Side-chain edits in a minibinder against baculoviral IAP repeat containing 5b

The target was baculoviral IAP repeat containing 5b, a survivin-family protein from the bony fish group Osteoglossocephalai. Its binding site ran along the helical C-terminal region and took in part of the N-terminal region, with hydrophobic side chains interspersed among charged ones.

Target sequence: MASIEVLTERFSTHEKMYCQDLREQSFADWPFREECNCTPEKMAKAGFVHCPSQNEPDVACCFFCLIELEGWEPDDDPWTEHAKRSPNCGFLSMKKIFNELTVSEFFILEKERLKVFIRKVCHKKMAQLRDDMNHVLEGLKSQLETL

Starting binder, a three-helix design of 94 residues: MFEEFEEELEEEVEDFLDEYFKFFDKLMDEARKEFKEIISSSGKSYDKGYEMFRKIRRIILSYLEDFEEQLDKIIENFLKSSEFQELLEEIKKK

Predicted complex (target, then binder):
Amino acid sequence: MASIEVLTERFSTHEKMYCQDLREQSFADWPFREECNCTPEKMAKAGFVHCPSQNEPDVACCFFCLIELEGWEPDDDPWTEHAKRSPNCGFLSMKKIFNELTVSEFFILEKERLKVFIRKVCHKKMAQLRDDMNHVLEGLKSQLETL
Amino acid sequence: MFEEFEEELEEEVEDFLDEYFKFFDKLMDEARKEFKEIISSSGKSYDKGYEMFRKIRRIILSYLEDFEEQLDKIIENFLKSSEFQELLEEIKKK
């Protein structure tokens, strides 16, 4: 699960990932290349950037909504999986390719991309708090069992 | 037991987000107007338009640091509140 620092880095660097060719280039080390639906080309068409870690070579992140998906199977359709997991993603709603966007349309998309990022940071901090509160409760329950 | 406090904190955070996004929308609308003026006055000067967009992005990212700091303060104030501390003490006694 990506930290806030990783999400911030992705948001800052993924501005150029409106370009599908650059997204596809990120999948150079992607494990599913042949005899599958989730090829680098289809992953890129669906808005994903390859975001591998040492233990997770199949992590992909949408450049726009920052959803992180892993555990890919060869028969997965990237667009369908993206739409299922992030149905409100602004990239999935785009009716034009990047080169066809006006300056005003691009600015509107960048505004939405930033708002999505800010909400994700907020959700992450609230989830962290919830985890911290649950750990305190579990610790207190353990103390009560000892008594 | 924490559910009531979580709901209160979530409401405060949502109120903060609403105010932040109102401020953010206003800032972005002003920046968009400046961006259009630059494009109009210099014709199709792609370099000047992109330079303005990069400046706007830097401003937005600087407000992200302020947003995170204010959100952290809201959470910290909640954790330090007498109501939450009293709840923790009640749980310890059980």
């Amino acid at each position: 699960m990506a930290s806030i620092e990783v999400l911030t880095e992705r948001f800052s660097t993924h501005e150029k990932m409106y370009c599908q060719d650059l997204r596809e280039q990120s999948f150079a080390d992607w494990p599913f290349r042949e005899e599958c639906n989730c090829t680098p080309e289809k992953m890129a068409k669906a808005g994903f950037v390859h975001c591998p870690s040492q233990n997770e070579p199949d992590v992909a992140c949408c450049f726009f909504c920052l959803i992180e998906l892993e555990g890919w199977e060869p028969d997965d359709d990237p667009w369908t999986e993206h739409a299922k997991r992030s149905p409100n993603c602004g990239f999935l709603s785009m009716k034009k390719i990047f080169n066809e966007l006006t300056v005003s349309e691009f600015f509107i998309l960048e505004k939405e991309r930033l708002k999505v990022f800010i909400r994700k940071v907020c959700h992450k901090k609230m989830a962290q708090l919830r985890d911290d509160m649950n750990h305190v409760l579990e610790g207190l329950k353990s103390q009560l069992e000892t008594l | 037991m924490f559910e009531e406090f979580e709901e209160e904190l979530e409401e405060e955070v949502e109120d903060f987000l609403d105010e932040y996004f109102k401020f953010f929308d206003k800032l972005m609308d002003e920046a968009r107007k400046e961006f259009k003026e630059i494009i109009s006055s210099s014709g199709k000067s792609y370099d000047k338009g992109y330079e303005m967009f990069r400046k706007i992005r830097r401003i937005i990212l600087s407000y992200l640091e302020d947003f995170e700091e204010q959100l952290d303060k809201i959470i910290e104030n909640f954790l330090k509140s007498s109501e939450f501390q009293e709840l923790l003490e009640e749980i310890k006694k059980k």

All structures and effects on binding described here came from computation, not from measurement. Each variant was made from, and compared with, the best design so far, called the template.

1. Binding was evaluated for phenylalanine 67 to glutamine with glutamate 68 to aspartate, which together hurt predicted binding. In the binder's second helix, Phe67 had packed on target Ile118, and Glu68 on target Val121 and Lys125. The variant could not be placed reliably, so its contacts were unknown. Losing a hydrophobic ring beside Ile118 was a plausible cause, and the template was kept.

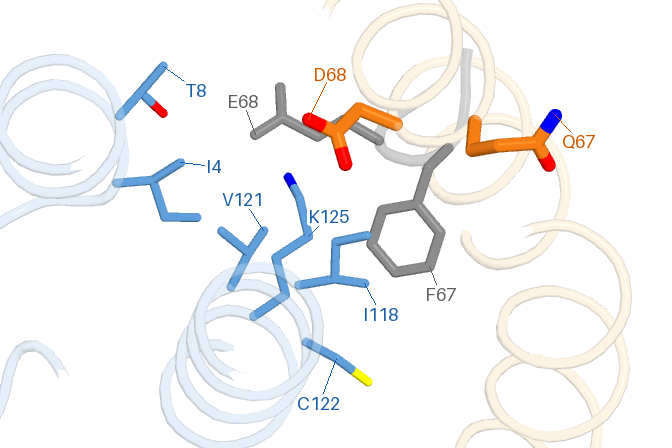
Phenylalanine 67 to glutamine and glutamate 68 to aspartate, laid onto the template's pose near target Ile118, Val121 and Lys125, with old side chains gray, new ones orange and target residues blue. Here and below, any dashes link polar atoms that lie close in one sampled model; the text counts only contacts that most of the models share.

2. Introducing isoleucine 75 to leucine and leucine 79 to methionine increased the binder's predicted affinity. Both second-helix positions kept their packing on target Leu129, while Leu75 added target Lys125 and Met79 added target Met133. Reshaped but still hydrophobic, these side chains may have covered the target helix more fully, though their separate shares were unknown. This variant became the template.

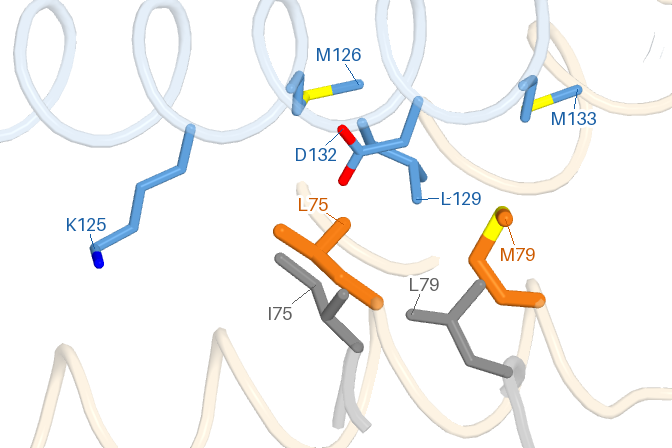
Isoleucine 75 to leucine and leucine 79 to methionine, with target Lys125, Leu129 and Met133.

3. For the variant with leucine 61 to phenylalanine and phenylalanine 67 to isoleucine, the computed verdict was a severely impaired binder. Leu61 had rested on target Phe11, and Phe67 on target Ile118. No dependable pose emerged. Since both replacements were hydrophobic, shape probably mattered, with a ring too bulky at 61 or a branched chain too short at 67. Both edits were dropped.

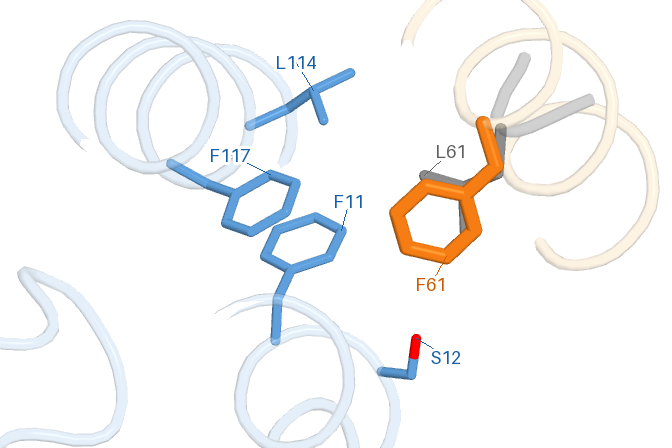
Leucine 61 to phenylalanine, with target Phe11, Leu114 and Phe117.

4. Phenylalanine 53 to aspartate and phenylalanine 78 to tyrosine were evaluated together and hurt modelled binding. Phe53 had packed on target Phe106, Phe107 and Glu110. Asp53 lost Phe107 and brought a negative charge close to target Glu15 and Glu110, while position 78 shifted from target Leu129 to Met133. Binder Phe35 also lost its hold on target Val103 and Phe107. Repulsion and poorer aromatic packing at 53 seemed the likeliest causes. The template stood.

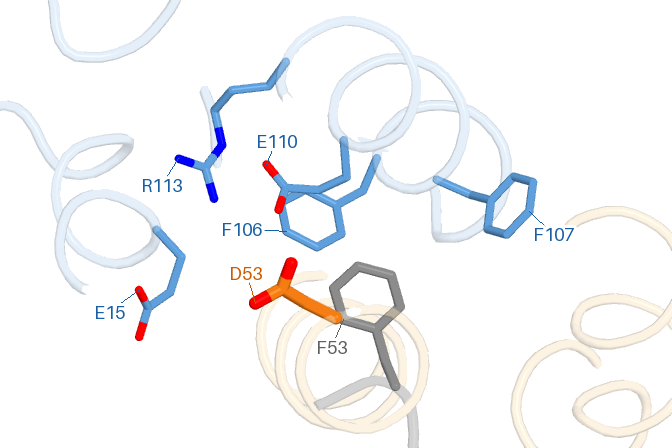
Phenylalanine 53 to aspartate, with target Glu15, Phe106, Phe107 and Glu110.

5. Introducing phenylalanine 24 to leucine and arginine 32 to leucine into the first helix raised predicted affinity. Leu24 kept target Leu114 but gave up the ring's contacts with target Lys111 and Lys115. Leu32 retained the arginine's packing on target Ser104 and Phe107 and added Val103. Replacing a charge with a hydrophobic group beside this patch could explain the gain, although neither edit was tested alone. Both entered the template.

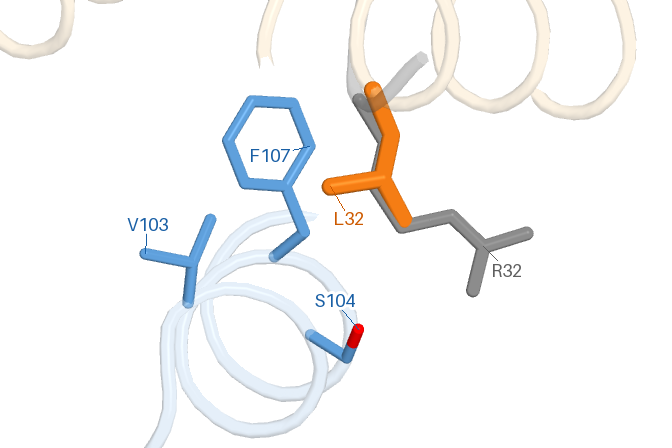
Arginine 32 to leucine, with target Val103, Ser104 and Phe107.

6. The variant with glutamate 68 to asparagine and isoleucine 91 to valine was predicted to be an equivalent binder. Glu68 had packed on target Lys125, whereas Asn68 only grazed it and Val121. In the third helix, Val91 preserved the packing on target Leu137 and Leu140. Neither the charge at 68 nor the extra carbon at 91 appeared important, and the template was unchanged.

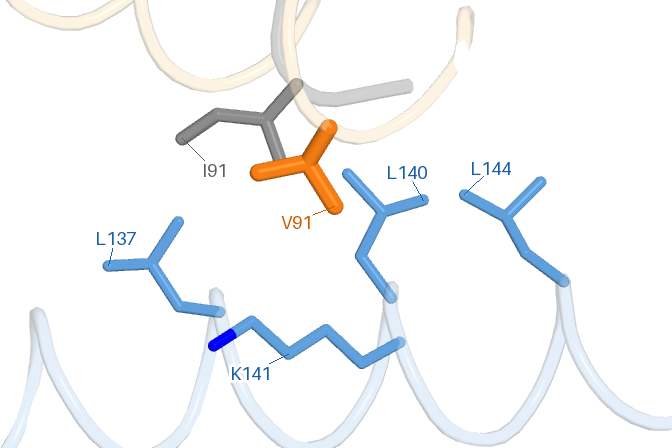
Isoleucine 91 to valine, with target Leu137, Leu140 and Leu144.

7. Binding was evaluated for phenylalanine 21 to aspartate with phenylalanine 67 to valine, which hurt it in the model. Phe21 had lain across target Lys115, Ile118 and Arg119. Asp21 kept Lys115 and formed a salt bridge with Arg119, but lost Ile118. Val67 reached only target Cys122, where the ring had also covered Ile118 and Val121. The new charge pairing apparently could not repay the lost hydrophobic packing, and the variant was set aside.

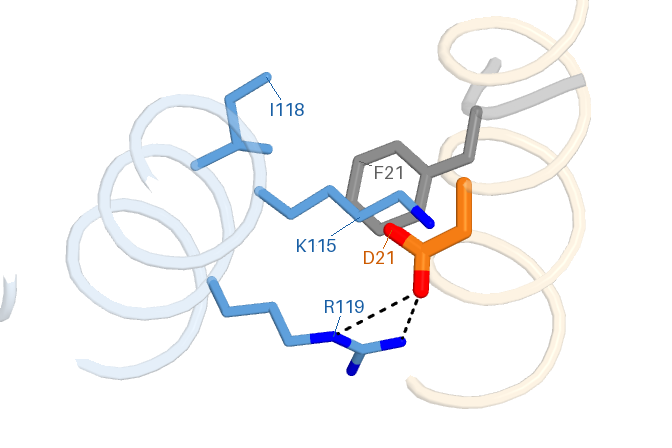
Phenylalanine 21 to aspartate, with target Lys115, Ile118 and Arg119.

8. Introducing phenylalanine 78 to valine and isoleucine 91 to arginine left predicted affinity about the same. Val78 held target Leu129 but lost Met133, and Arg91 merely brushed the target leucines that Ile91 had packed on. Meanwhile, binder Phe5 picked up Met133 and binder Leu88 picked up target Leu137, so other side chains may have compensated. The template was retained.

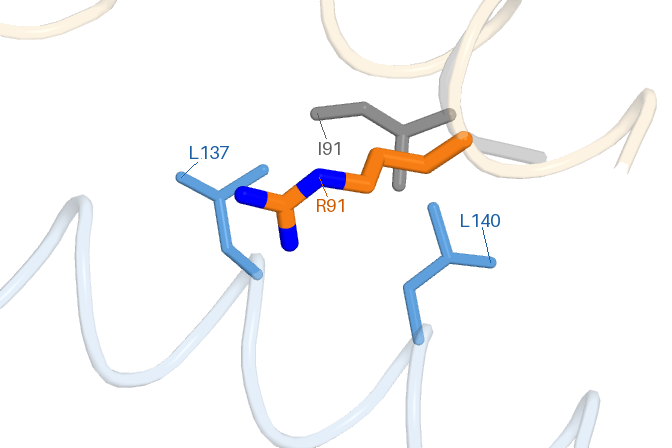
Isoleucine 91 to arginine, with target Leu137 and Leu140.

9. For phenylalanine 2 to leucine with glutamate 68 to serine, the computed verdict was an equivalent binder. At the binder's N-terminus, Leu2 kept target Leu137 and released Met133. Ser68 replaced packing on target Lys125 with a hydrogen bond to it. This second tolerated change at 68 pointed to the loss of Phe67 as the likelier problem in variant 1. Neither edit was kept.

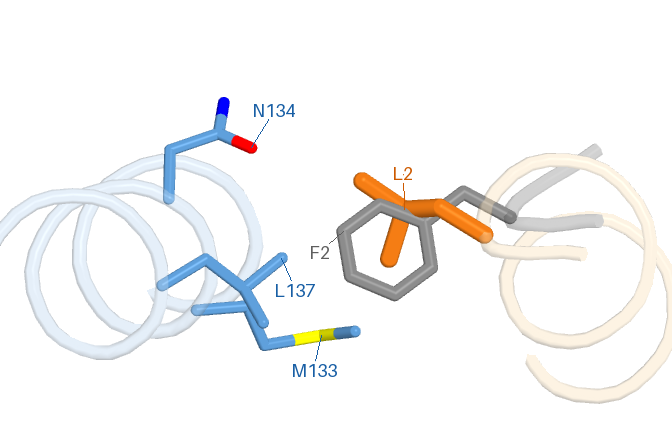
Phenylalanine 2 to leucine, with target Met133 and Leu137.

10. Leucine 64 to methionine and isoleucine 91 to alanine, evaluated together, neither helped nor hurt predicted binding. Met64 extended the leucine's packing on target Phe117 to Ile118 and Val121, while Ala91 only skimmed target Leu137, Leu140 and Leu144. A gain may have offset a loss, but the earlier tolerance at 91 suggested that both effects were small. The template stayed.

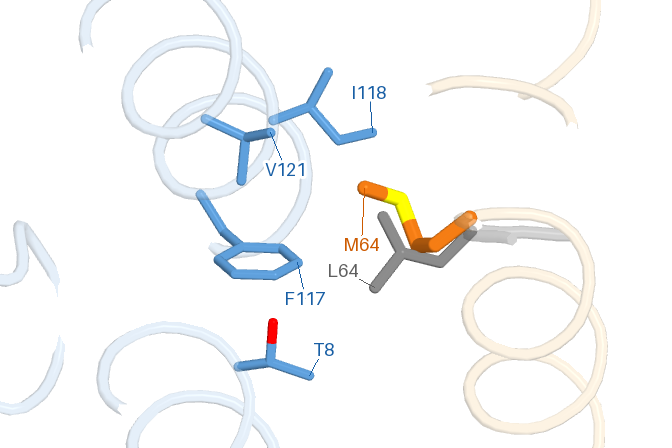
Leucine 64 to methionine, with target Phe117, Ile118 and Val121.

11. Introducing leucine 17 to glutamine and leucine 32 to isoleucine decreased expected affinity. Leu17 had packed on target Cys122, which the polar Gln17 hardly reached. Ile32 kept target Phe107 but lost Val103 and Ser104, perhaps because it branches closer to the backbone than leucine does. Binder Lys36 also lost its hydrogen bond to Ser104. Either edit could have been responsible, and both were discarded.

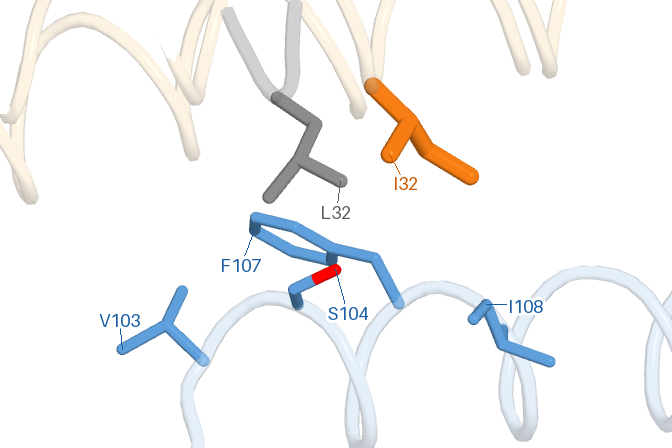
Leucine 32 to isoleucine, with target Val103, Ser104 and Phe107.

12. The variant with arginine 57 to lysine and leucine 64 to glycine was predicted to be an impaired binder. Lys57 kept the arginine's salt bridge with target Glu15 and added one with Glu110, but approached the like charge of target Arg113. Gly64 lost the packing on target Phe117 and found no lasting partner. Glycine leaves a gap and tends to destabilize helices, making it a reasonable suspect. The template was kept.

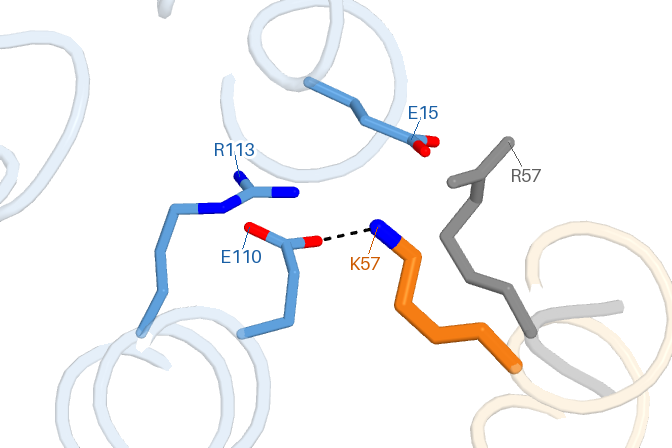
Arginine 57 to lysine, with target Glu15, Glu110 and Arg113.

13. Binding was evaluated for phenylalanine 2 to tyrosine with arginine 57 to alanine, which made little predicted difference. Tyr2 stayed on target Met133 and traded packing on Leu137 for a hydrogen bond to Asn134. Ala57 gave up the salt bridge with target Glu15 and had no consistent contact. Arg57 therefore seemed dispensable, which strengthened the case against Gly64 in the previous variant. These edits were not carried forward.

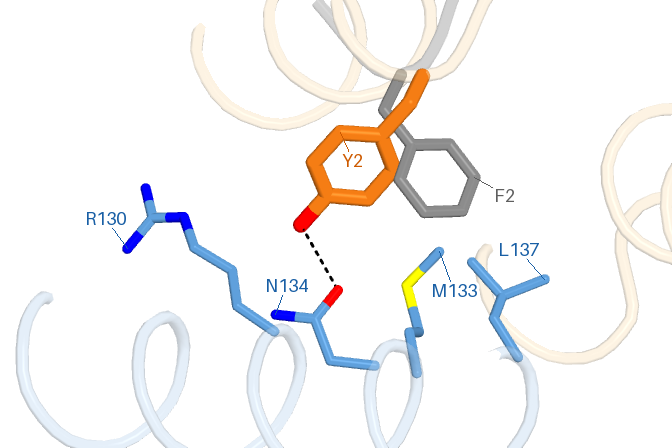
Phenylalanine 2 to tyrosine, with target Met133, Asn134 and Leu137.

14. Introducing glutamate 6 to valine and lysine 94 to methionine left modelled affinity essentially unchanged. Val6 exchanged a salt bridge and packing with target Arg130 for packing on Met133, possibly an even trade. At the binder's C-terminus, Lys94 had only grazed target Leu144, and Met94 made no persistent contact. The template remained in place.

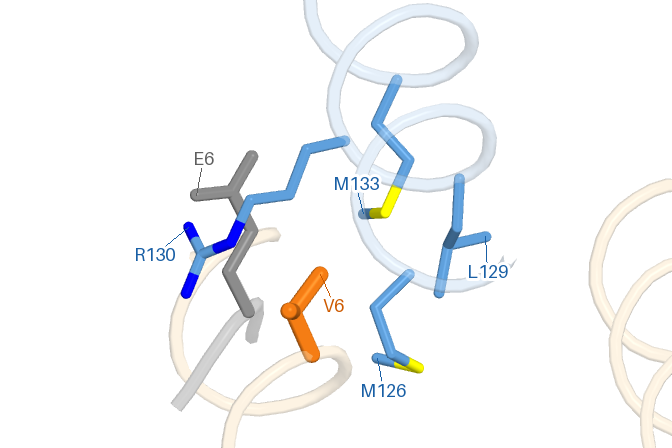
Glutamate 6 to valine, with the old binder laid onto the new pose beside target Arg130 and Met133.

15. For aspartate 25 to glutamine with lysine 94 to aspartate, the computed verdict was an impaired binder. Asp25 had formed salt bridges with target Lys111 and Lys115. Neutral Gln25 only packed on and hydrogen-bonded to Lys111, and binder Asp29 lost its own salt bridge to that lysine. Asp94 remained as marginal as Lys94 beside target Leu144, so the broken charge network was the more probable cause. The variant was dropped.

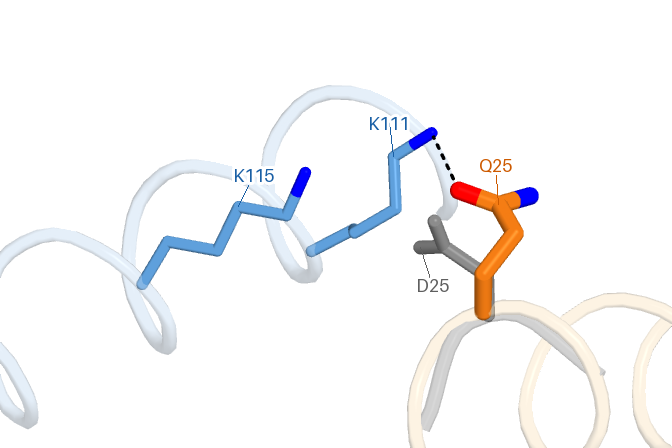
Aspartate 25 to glutamine, with target Lys111 and Lys115.

16. Glutamate 10 to arginine and leucine 88 to glutamine were evaluated together and greatly helped predicted binding. Glu10 had packed on target Met126 and paired with Arg130, whereas Arg10 just brushed Met126. Gln88 gave up packing on target Val136 and lightly touched Leu140. Elsewhere, binder Phe5 gained target Met133 and binder Leu24 gained target Lys111 and Lys115, but other packing was lost. The contacts did not explain so large a gain. This variant became the template.

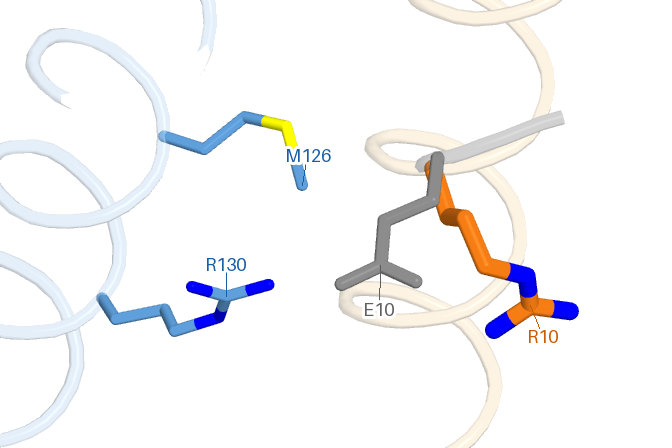
Glutamate 10 to arginine, with target Met126 and Arg130.

17. Introducing methionine 28 to phenylalanine and phenylalanine 35 to tyrosine lowered predicted affinity. Met28 had packed on target Phe107, Glu110 and Lys111, while Phe28 lay on Lys111 and Leu114. Tyr35 kept target Val103 but also lost Phe107, and binder Leu32 slipped off Val103. The larger side chains may have disturbed a close fit around Phe107. The template was kept.

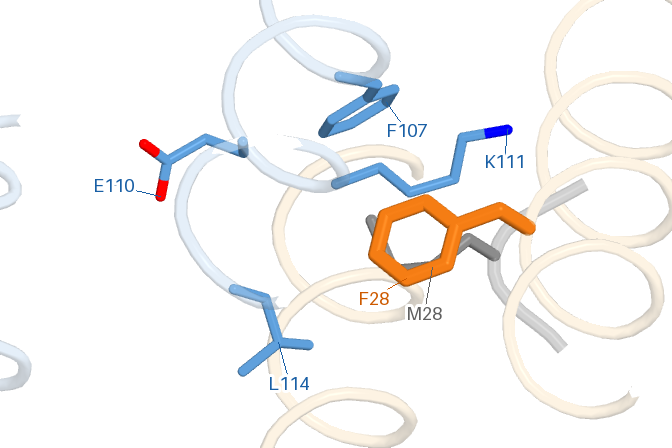
Methionine 28 to phenylalanine, with target Phe107, Glu110, Lys111 and Leu114.

The best design overall was variant 16, which had a confidently modelled interface and was predicted to bind far better than the start. It carried glutamate 10 to arginine, phenylalanine 24 to leucine, arginine 32 to leucine, isoleucine 75 to leucine, leucine 79 to methionine and leucine 88 to glutamine.

Final sequence: MFEEFEEELREEVEDFLDEYFKFLDKLMDEALKEFKEIISSSGKSYDKGYEMFRKIRRIILSYLEDFEEQLDKILENFMKSSEFQELQEEIKKK

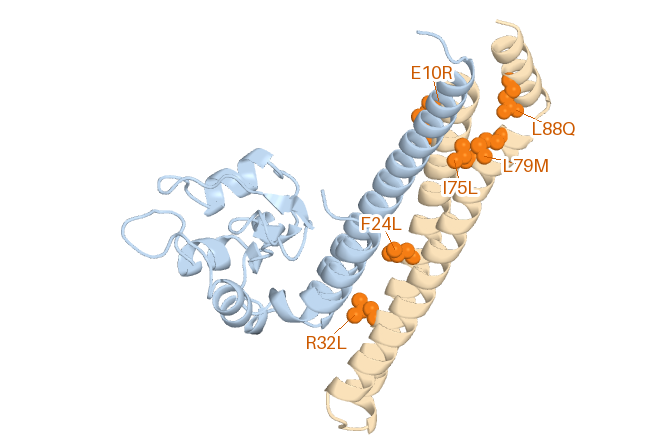
The final complex, with the target pale blue, the binder pale orange and side chains that differ from the start as orange spheres.

For this target, the predictions favored well-fitted hydrophobic side chains along the length of the site, although paired edits left each position's share uncertain. Binder Met28, Leu32, Phe35 and Phe53 surrounded target Phe107. In the middle, the predictions favored phenylalanines at binder 21 and 67 and leucines at 17, 24 and 61, facing target Phe11 and the stretch from Lys111 to Cys122, with leucine or methionine at 64. Farther along, Leu75 and Met79 suited the surface from target Leu129 to Val136.

The best-supported charge pairing was binder Asp25, alongside Asp29, at target Lys111 and Lys115. Binder positions 2, 6, 57, 68, 78, 91 and 94 each tolerated change, and Arg10 with Gln88 was strongly favored for reasons that remained unclear. The predictions argued against an acid at binder 53 near target Glu15 and Glu110, glycine at 64, polar replacements at 17 and 21, and any of the tested substitutes for Phe67. They also disfavored variants with bulkier rings at 28, 35 or 61, or isoleucine at 32, suggesting that hydrophobic side chains needed the right shape to be useful.